# A nanobody against a Rap1a immunity protein domain

Target, a bacterial Rap1a immunity protein domain-containing protein: MKRILAAVVIIMACASNSGAEETFKTVSLSSYLESRDNGGASFELIKSFVNGVADGYSWANIDTEGTWGKQFFCPPEHLAVSRDDYLDILDEYIKRNKGWLADDTPIQPIMIKSLIDEFPCKR

Starting nanobody, numbered sequentially along the chain: QVQLVESGGGLVQAGGTLKLSCAASGSISGINAMAWYRQAPGKQRELVASIISYGFITYADSVKGRFTISKDNAENTLYLRMNSLKPEDTAVYYCKAGQEIGGEDYDYWGQGTQVTVSS

This is the structural model for those sequences.
């Protein structure tokens, strides 16, 4: 509870509409990595968020395939991708691109690129 | 085997604009990432902007909305257009390229170009 509230406060402070007109930040690369290194209940919340992002992309991928015959990424037809698999895909992408990703990059575009990199579509 | 040559630095007044170039030459096949870094006096070198595989572009928060990274693939040249320059943008700017050959990753750095922003 208290750790959850602290994480929410940090996110809300980063997302404040202070007239700086900065696009509010959700979970950033640096926030993800820090929470992963710290572990505990705050990281469980971050994992749930990241898995929700990956699930959203996966369902969008299914919908666009069914609607327009096109996919953003092409997993094998019989592969079941678990919560831990999404995190592994994300973590490997971050590791491979160390030094090329700005610390305040939102995790959402990193996740979709990691899925595309792991499951490239033919042509 | 890759050479990176930066140009376009100089002295500019606050609020001004500069365009940096980084020409890549040599054995450039397999370059899949390019970036601009900068190092101000007494500070660590920091990532400013990058372009990596599939056109994924990232910017440091301090330059978002003011700087634009781009690449001309026909000329193998990386650009950084810097608008609304501030004195805190004063630094040596370095081009970096990443190359993958046979599953191995190689990094290359340019010599750097000085950018000085006066108030």
């Amino acid at each position: 509870m208290k750790r959850i509230l602290a994480a929410v406060v940090i996110i809300m402070a980063c997302a404040s509409n202070s007239g700086a007109e900065e696009t509010f930040k959700t979970v950033s690369l640096s926030s993800y990595l820090e929470s992963r290194d710290n572990g505990g209940a705050s990281f469980e919340l971050i994992k749930s968020f990241v898995n929700g992002v990956a699930d959203g992309y996966s369902w969008a991928n299914i919908d666009t395939e069914g609607t327009w015959g096109k996919q953003f990424f092409c997993p094998p037809e019989h592969l079941a991708v678990s919560r831990d698999d999404y995190l592994d895909i994300l973590d490997e992408y971050i590791k491979r691109n160390k030094g090329w990703l700005a610390d305040d990059t939102p995790i959402q575009p990193i996740m979709i690129k990691s899925l595309i990199d792991e499951f490239p579509c033919k042509r | 085997q890759v050479q990176l040559v930066e140009s376009g630095g100089g002295l500019v007044q606050a609020g001004g604009t500069l365009k940096l170039s980084c020409a890549a030459s040599g054995s450039i096949s397999g370059i899949n990432a390019m970036a601009w870094y900068r190092q101000a006096p007494g500070k660590q070198r920091e990532l400013v902007a990058s372009i990596i595989s599939y056109g994924f572009i990232t910017y440091a928060d301090s330059v978002k909305g003011r700087f634009t990274i781009s690449k001309d693939n026909a000329e193998n040249t990386l650009y950084l257009r810097m608008n609304s320059l501030k004195p805190e943008d004063t630094a040596v700017y370095y081009c970096k390229a990443g190359q993958e050959i046979g599953g191995e990753d190689y990094d290359y750095w340019g010599q750097g170009t000085q950018v000085t922003v006066s108030s």

All structures and effects on binding described here came from computer prediction, and none was measured in a laboratory.

## CDR1 and CDR3 beside the target's Trp100

The first candidate carried A33T in CDR1, and the predicted verdict was destabilizing for binding. The binder's Ala33 had rested against the target's Trp100, whereas the threonine version gave no reliable model of the complex. A side chain that branches right next to the backbone may have sat poorly against the indole ring. The starting design remained the baseline.

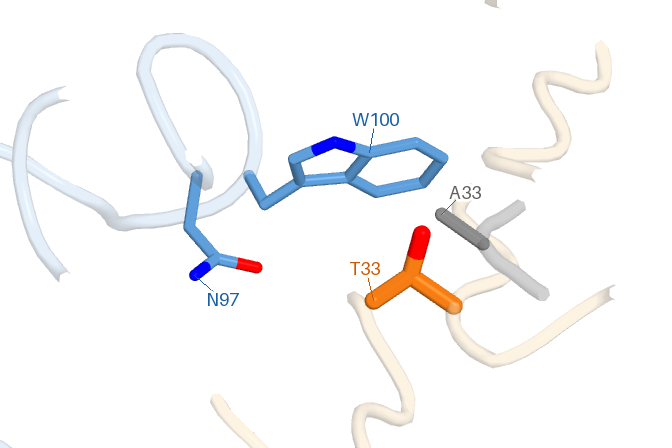
A33T beside the target's Asn97 and Trp100, with the old side chain in gray, the new one in orange and target residues in blue. These views use one predicted model apiece and draw its polar contacts as dashes; the text follows the consensus of the predictions, so the two can differ.

G98K, in CDR3, was classified as affinity-enhancing by the prediction. The binder's Gly98 had only grazed the target's Trp100. Lysine lay against that ring and formed hydrogen bonds to the target's Asn97 and the backbone of Arg96, while the binder's Ile52 gained contact with the target's Leu101. Lysine seemed to suit the site because its hydrocarbon stem can cover an aromatic surface while its amino group reaches polar atoms beyond. This candidate became the baseline.

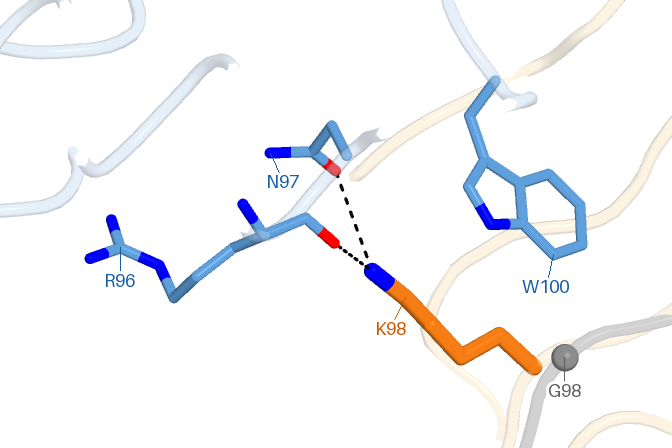
G98K with the target's Arg96, Asn97 and Trp100.

## CDR2 against the target's helix and loop

Introducing F56M in CDR2 gave looser predicted binding. The binder's Phe56 had nestled among the target's loop residues Leu101 and Thr105 and helix residues Pro109, Ile110 and Lys113. Methionine lost Thr105 but kept the rest, which suggested that a flexible hydrophobic chain could fill this patch, though less well than a flat ring. Phe56 stayed.

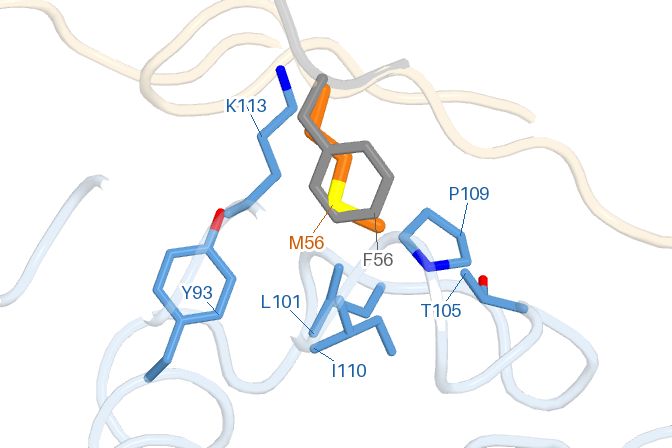
F56M among the target's Tyr93, Leu101, Thr105, Pro109, Ile110 and Lys113.

F56V probably impaired binding, and by a wide margin in the prediction. The phenylalanine's contacts gave way to a complex that could not be modelled with confidence. Valine is hydrophobic too, but it was likely too short to bridge the target's Leu101 and the helix around Ile110.

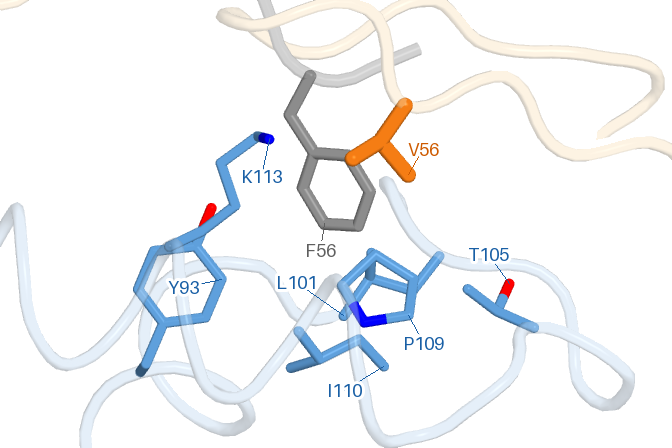
F56V with the target's Tyr93, Leu101, Thr105, Pro109, Ile110 and Lys113.

For F56A, the computed verdict was strongly destabilizing. No dependable binding arrangement emerged once the binder's ring was cut back to a methyl group. The largely nonpolar target surface under Phe56 was presumably left uncovered.

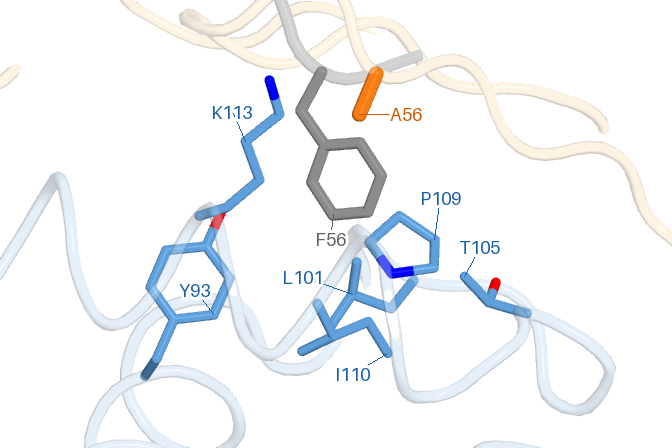
F56A facing the target's Tyr93, Leu101, Thr105, Pro109, Ile110 and Lys113.

T58K, also in CDR2, was classed as sharply reducing predicted affinity. The binder's Thr58 had made a hydrogen bond to the backbone of the target's Ala102, and with lysine the nanobody's placement became uncertain. A bond to the main chain requires a close approach, and a long, charged residue may have found no room there. Thr58 was retained.

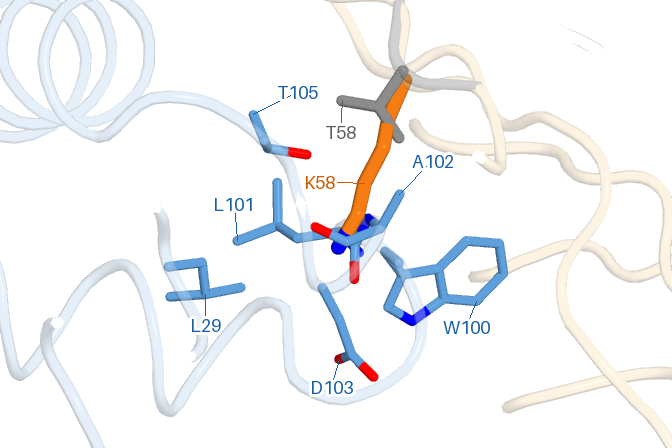
T58K laid onto the earlier design's pose, with the target's Leu29, Trp100, Leu101, Ala102, Asp103 and Thr105.

With F56I in place, the model pointed to much looser binding. Isoleucine yielded no trustworthy complex on the target patch that the binder's Phe56 had covered. Methionine, which is about the same size, had held most of those contacts, so shape and reach seemed to matter as well as hydrophobicity. The baseline still differed from the start only by G98K.

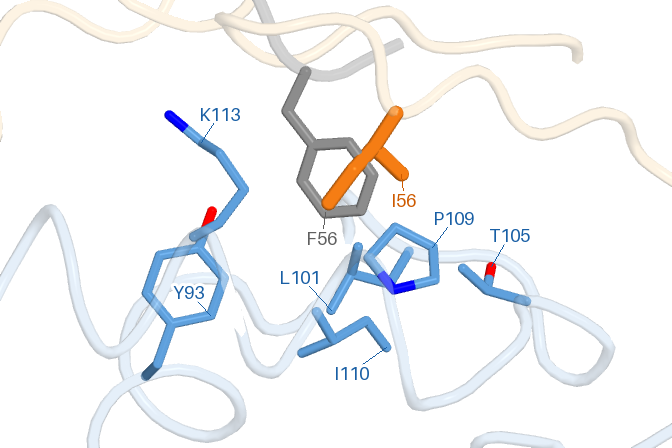
F56I next to the target's Tyr93, Leu101, Thr105, Pro109, Ile110 and Lys113.

## Around the target's Trp100 loop

K98S was predicted to impair binding severely. The binder's Lys98 had covered the target's Trp100 and bonded to Arg96 and Asn97, but serine left the binding mode unresolved. Although serine can donate a hydrogen bond, it was probably too short to reach those partners or to cover much of the ring.

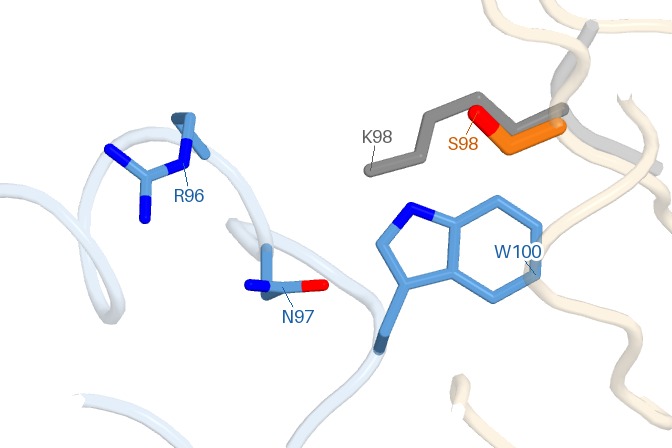
K98S with the target's Arg96, Asn97 and Trp100.

The change S50I, in CDR2, received a predicted verdict of strongly destabilizing. The binder's Ser50 had both touched the target's Trp100 and formed a hydrogen bond to its backbone. With isoleucine there was no convincing model of the complex. Removing the hydroxyl and adding bulk could each have been costly, and this candidate did not separate those effects. Ser50 stayed.

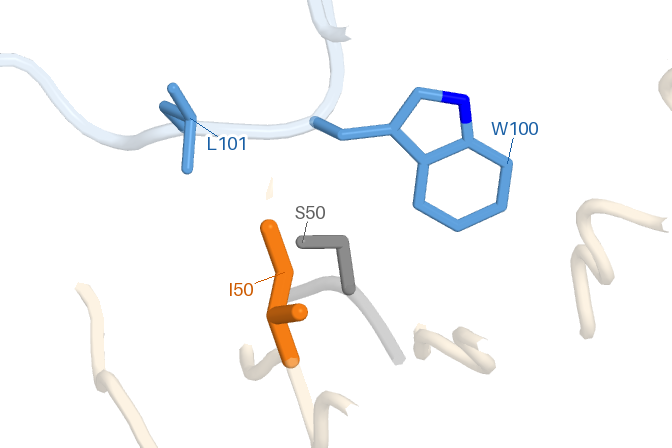
S50I beside the target's Trp100 and Leu101.

K98Y fell into the affinity-reducing class, with a large computed loss. The contacts of the binder's Lys98 with the target's Arg96, Asn97 and Trp100 were not replaced by any dependable arrangement. Tyrosine offers length and a hydrogen-bond donor, but its rigid, uncharged ring may have been unable to follow the lysine's path.

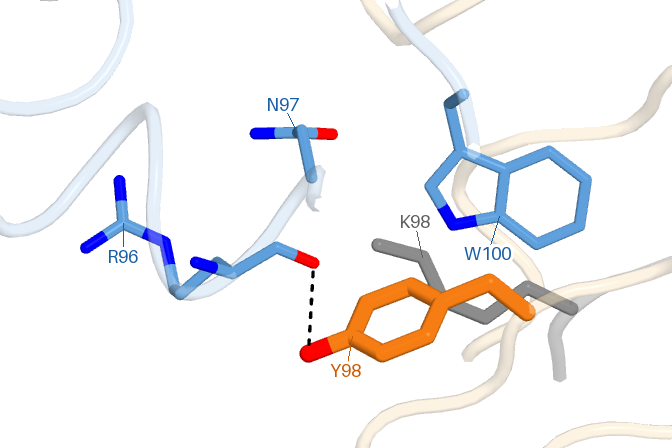
K98Y near the target's Arg96, Asn97 and Trp100.

When D107F was introduced in CDR3, predicted binding loosened. The binder's Asp107 had hardly reached the target's Trp100, and phenylalanine did settle against it. However, the binder's Lys98 lost its hydrogen bond to the target's Asn97, and the binder's Ile52 lost contact with the target's Leu101. The added ring may have disturbed neighbors that were already well placed, so the change was not kept.

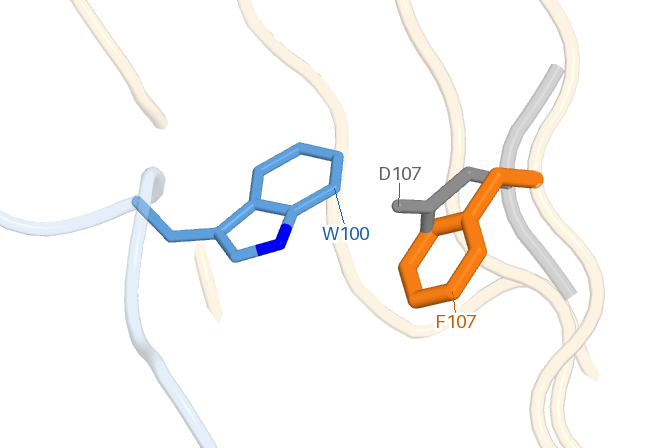
D107F with the target's Trp100.

K98V probably did great harm to binding, according to the model. The nanobody could no longer be placed with confidence, and valine had no polar group to reproduce the bonds from the binder's Lys98 to the target's Arg96 and Asn97. Taken with glycine, serine and tyrosine, it suggested that this position favored length, flexibility and a charged tip together. Lys98 remained in the baseline.

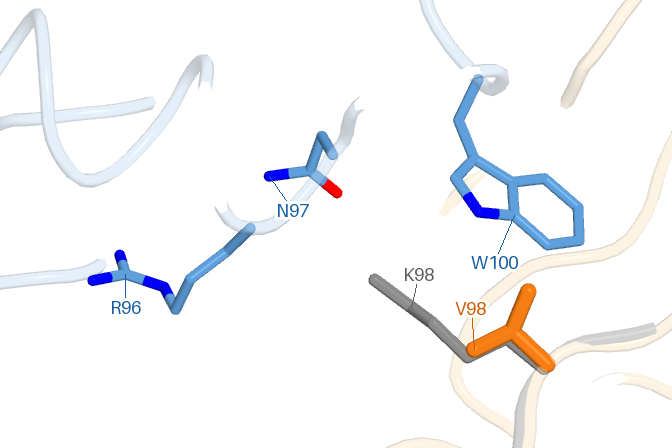
K98V laid onto the earlier design's pose, with the target's Arg96, Asn97 and Trp100.

Back in CDR2, the modelled verdict on T58W was heavily destabilizing. No reliable complex formed without the binder's Thr58, which had bonded to the backbone of the target's Ala102. Tryptophan and lysine differ greatly in chemistry but are both much larger than threonine, so limited space or the missing hydroxyl could explain both results. Thr58 was again retained.

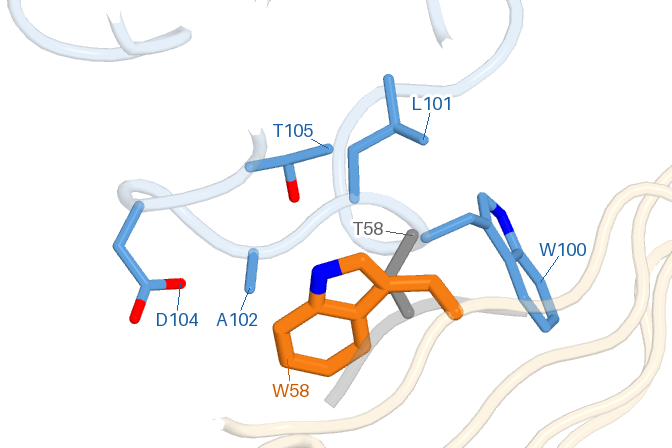
T58W with the target's Trp100, Leu101, Ala102, Asp104 and Thr105.

A33K, in CDR1, was classified as strongly enhancing predicted affinity. The binder's Ala33 had only touched the target's Trp100. Lysine kept that contact and added hydrogen bonds to the target's Asn97 and the backbone of Arg96. Unlike threonine, it is slender near the backbone, which may have let it pass along the ring to those polar groups.

The gain came despite some losses. The binder's Lys98 gave up its own bond to the target's Arg96, the binder's Ile52 left the target's Leu101, and a salt bridge between the binder's Lys64 and the target's Asp104 disappeared. Position 33 may simply have offered a better approach to Arg96 than position 98. The baseline now carried G98K+A33K.

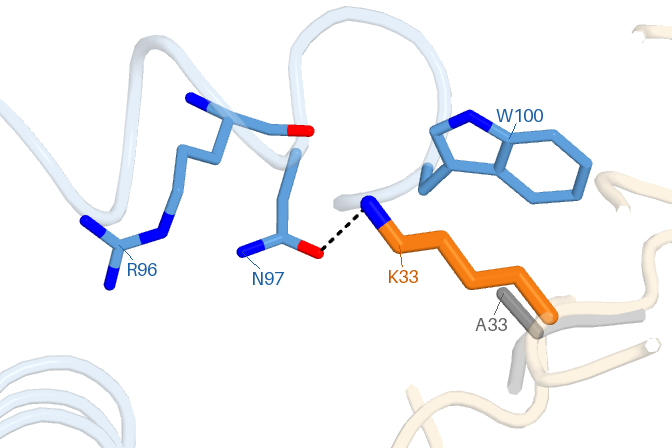
A33K with the target's Arg96, Asn97 and Trp100.

## The CDR2 loop

Introducing F56Y led to far looser predicted binding. In this baseline the binder's Phe56 lay against the target's Leu101, Pro109, Ile110 and Lys113, and adding a single hydroxyl left no credible bound model. That group may have crowded the patch or been buried without a partner. Across the changes at this position, the site seemed to prefer a side chain with good reach and a nonpolar tip, and Phe56 stayed.

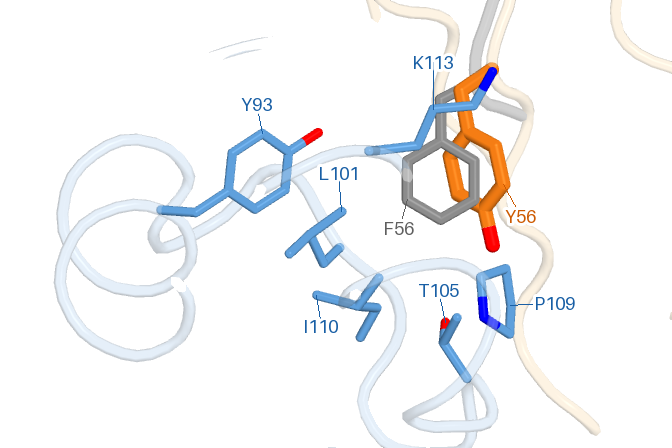
F56Y laid onto the earlier design's pose, with the target's Tyr93, Leu101, Thr105, Pro109, Ile110 and Lys113.

I52Y was expected to impair binding greatly. The binder's Ile52 had fitted against the target's Asn97 and Trp100, whereas the tyrosine version could not be positioned reliably. The binder's Lys33 contacted those same target residues, so there may have been little space for a ring. Ile52 was kept.

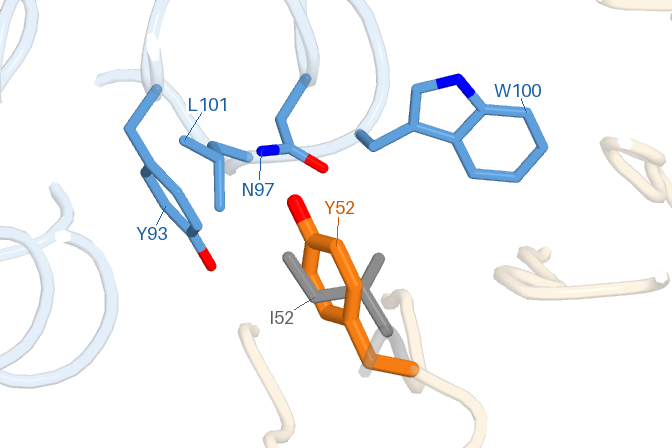
I52Y laid onto the earlier design's pose, with the target's Tyr93, Asn97, Trp100 and Leu101.

For S53P, the predicted verdict was stabilizing for binding. Neither serine nor proline at this binder position made a lasting contact with the target, so direct contacts did not explain the gain. Proline restricts the backbone and may have steadied the loop carrying the binder's Tyr54 and Phe56. The change was carried forward.

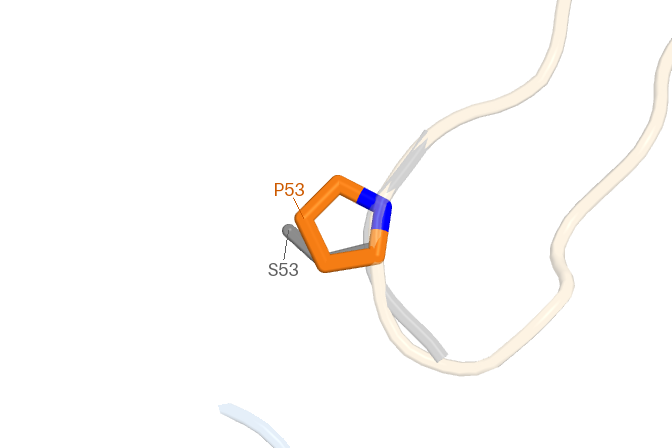
S53P, with no target residue close enough to be drawn.

## The assembled interface

The best design overall was A33K+S53P+G98K, which was predicted to bind far better than the starting nanobody and had a confidently modelled interface.

Its sequence: QVQLVESGGGLVQAGGTLKLSCAASGSISGINKMAWYRQAPGKQRELVASIIPYGFITYADSVKGRFTISKDNAENTLYLRMNSLKPEDTAVYYCKAKQEIGGEDYDYWGQGTQVTVSS

In this model, the binder's Lys33 held the hydrogen bonds to the target's Arg96 and Asn97, while the binder's Lys98 only lay against the target's Trp100. The binder's Tyr54, which at the start touched only the target's Ile116, also lay against Lys113 and Asp117 and bonded to Lys113 through its own backbone.

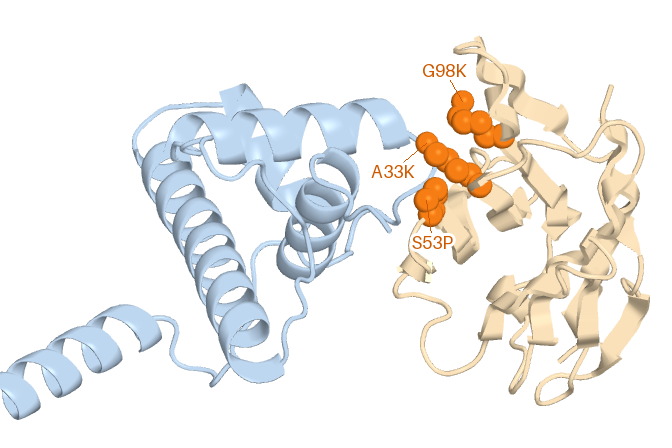
The whole final complex, with the target in pale blue, the binder in pale orange and the side chains that differ from the start as orange spheres.

## What the target wanted from a binder

The predictions favored a binder built around the target's Trp100, which was surrounded by the binder's Lys33, Ala35, Leu47, Ile52, Lys96 and Lys98. Lysine was preferred at binder positions 33 and 98, apparently because a slender stem could lie along the ring and carry a donor toward the target's Arg96 and Asn97.

The backbone of the target's loop took hydrogen bonds from the binder's Tyr37 at Gly99, Ser50 at Trp100 and Thr58 at Ala102. The predictions favored keeping small hydroxyl side chains at 50 and 58, while Tyr37 was never varied. On the target patch formed by Leu101, Pro109, Ile110 and Lys113, they favored phenylalanine at binder position 56, with methionine the least damaging substitute. Proline was preferred at 53, without touching the target.

The changes to avoid, by these predictions, were larger residues at binder positions 50, 52 and 58, and short, branched or polar-tipped ones at 56. Threonine at 33 and serine, valine or tyrosine at 98 were also disfavored. So was phenylalanine at 107, where extra contact with the target's Trp100 came with the loss of contacts nearby.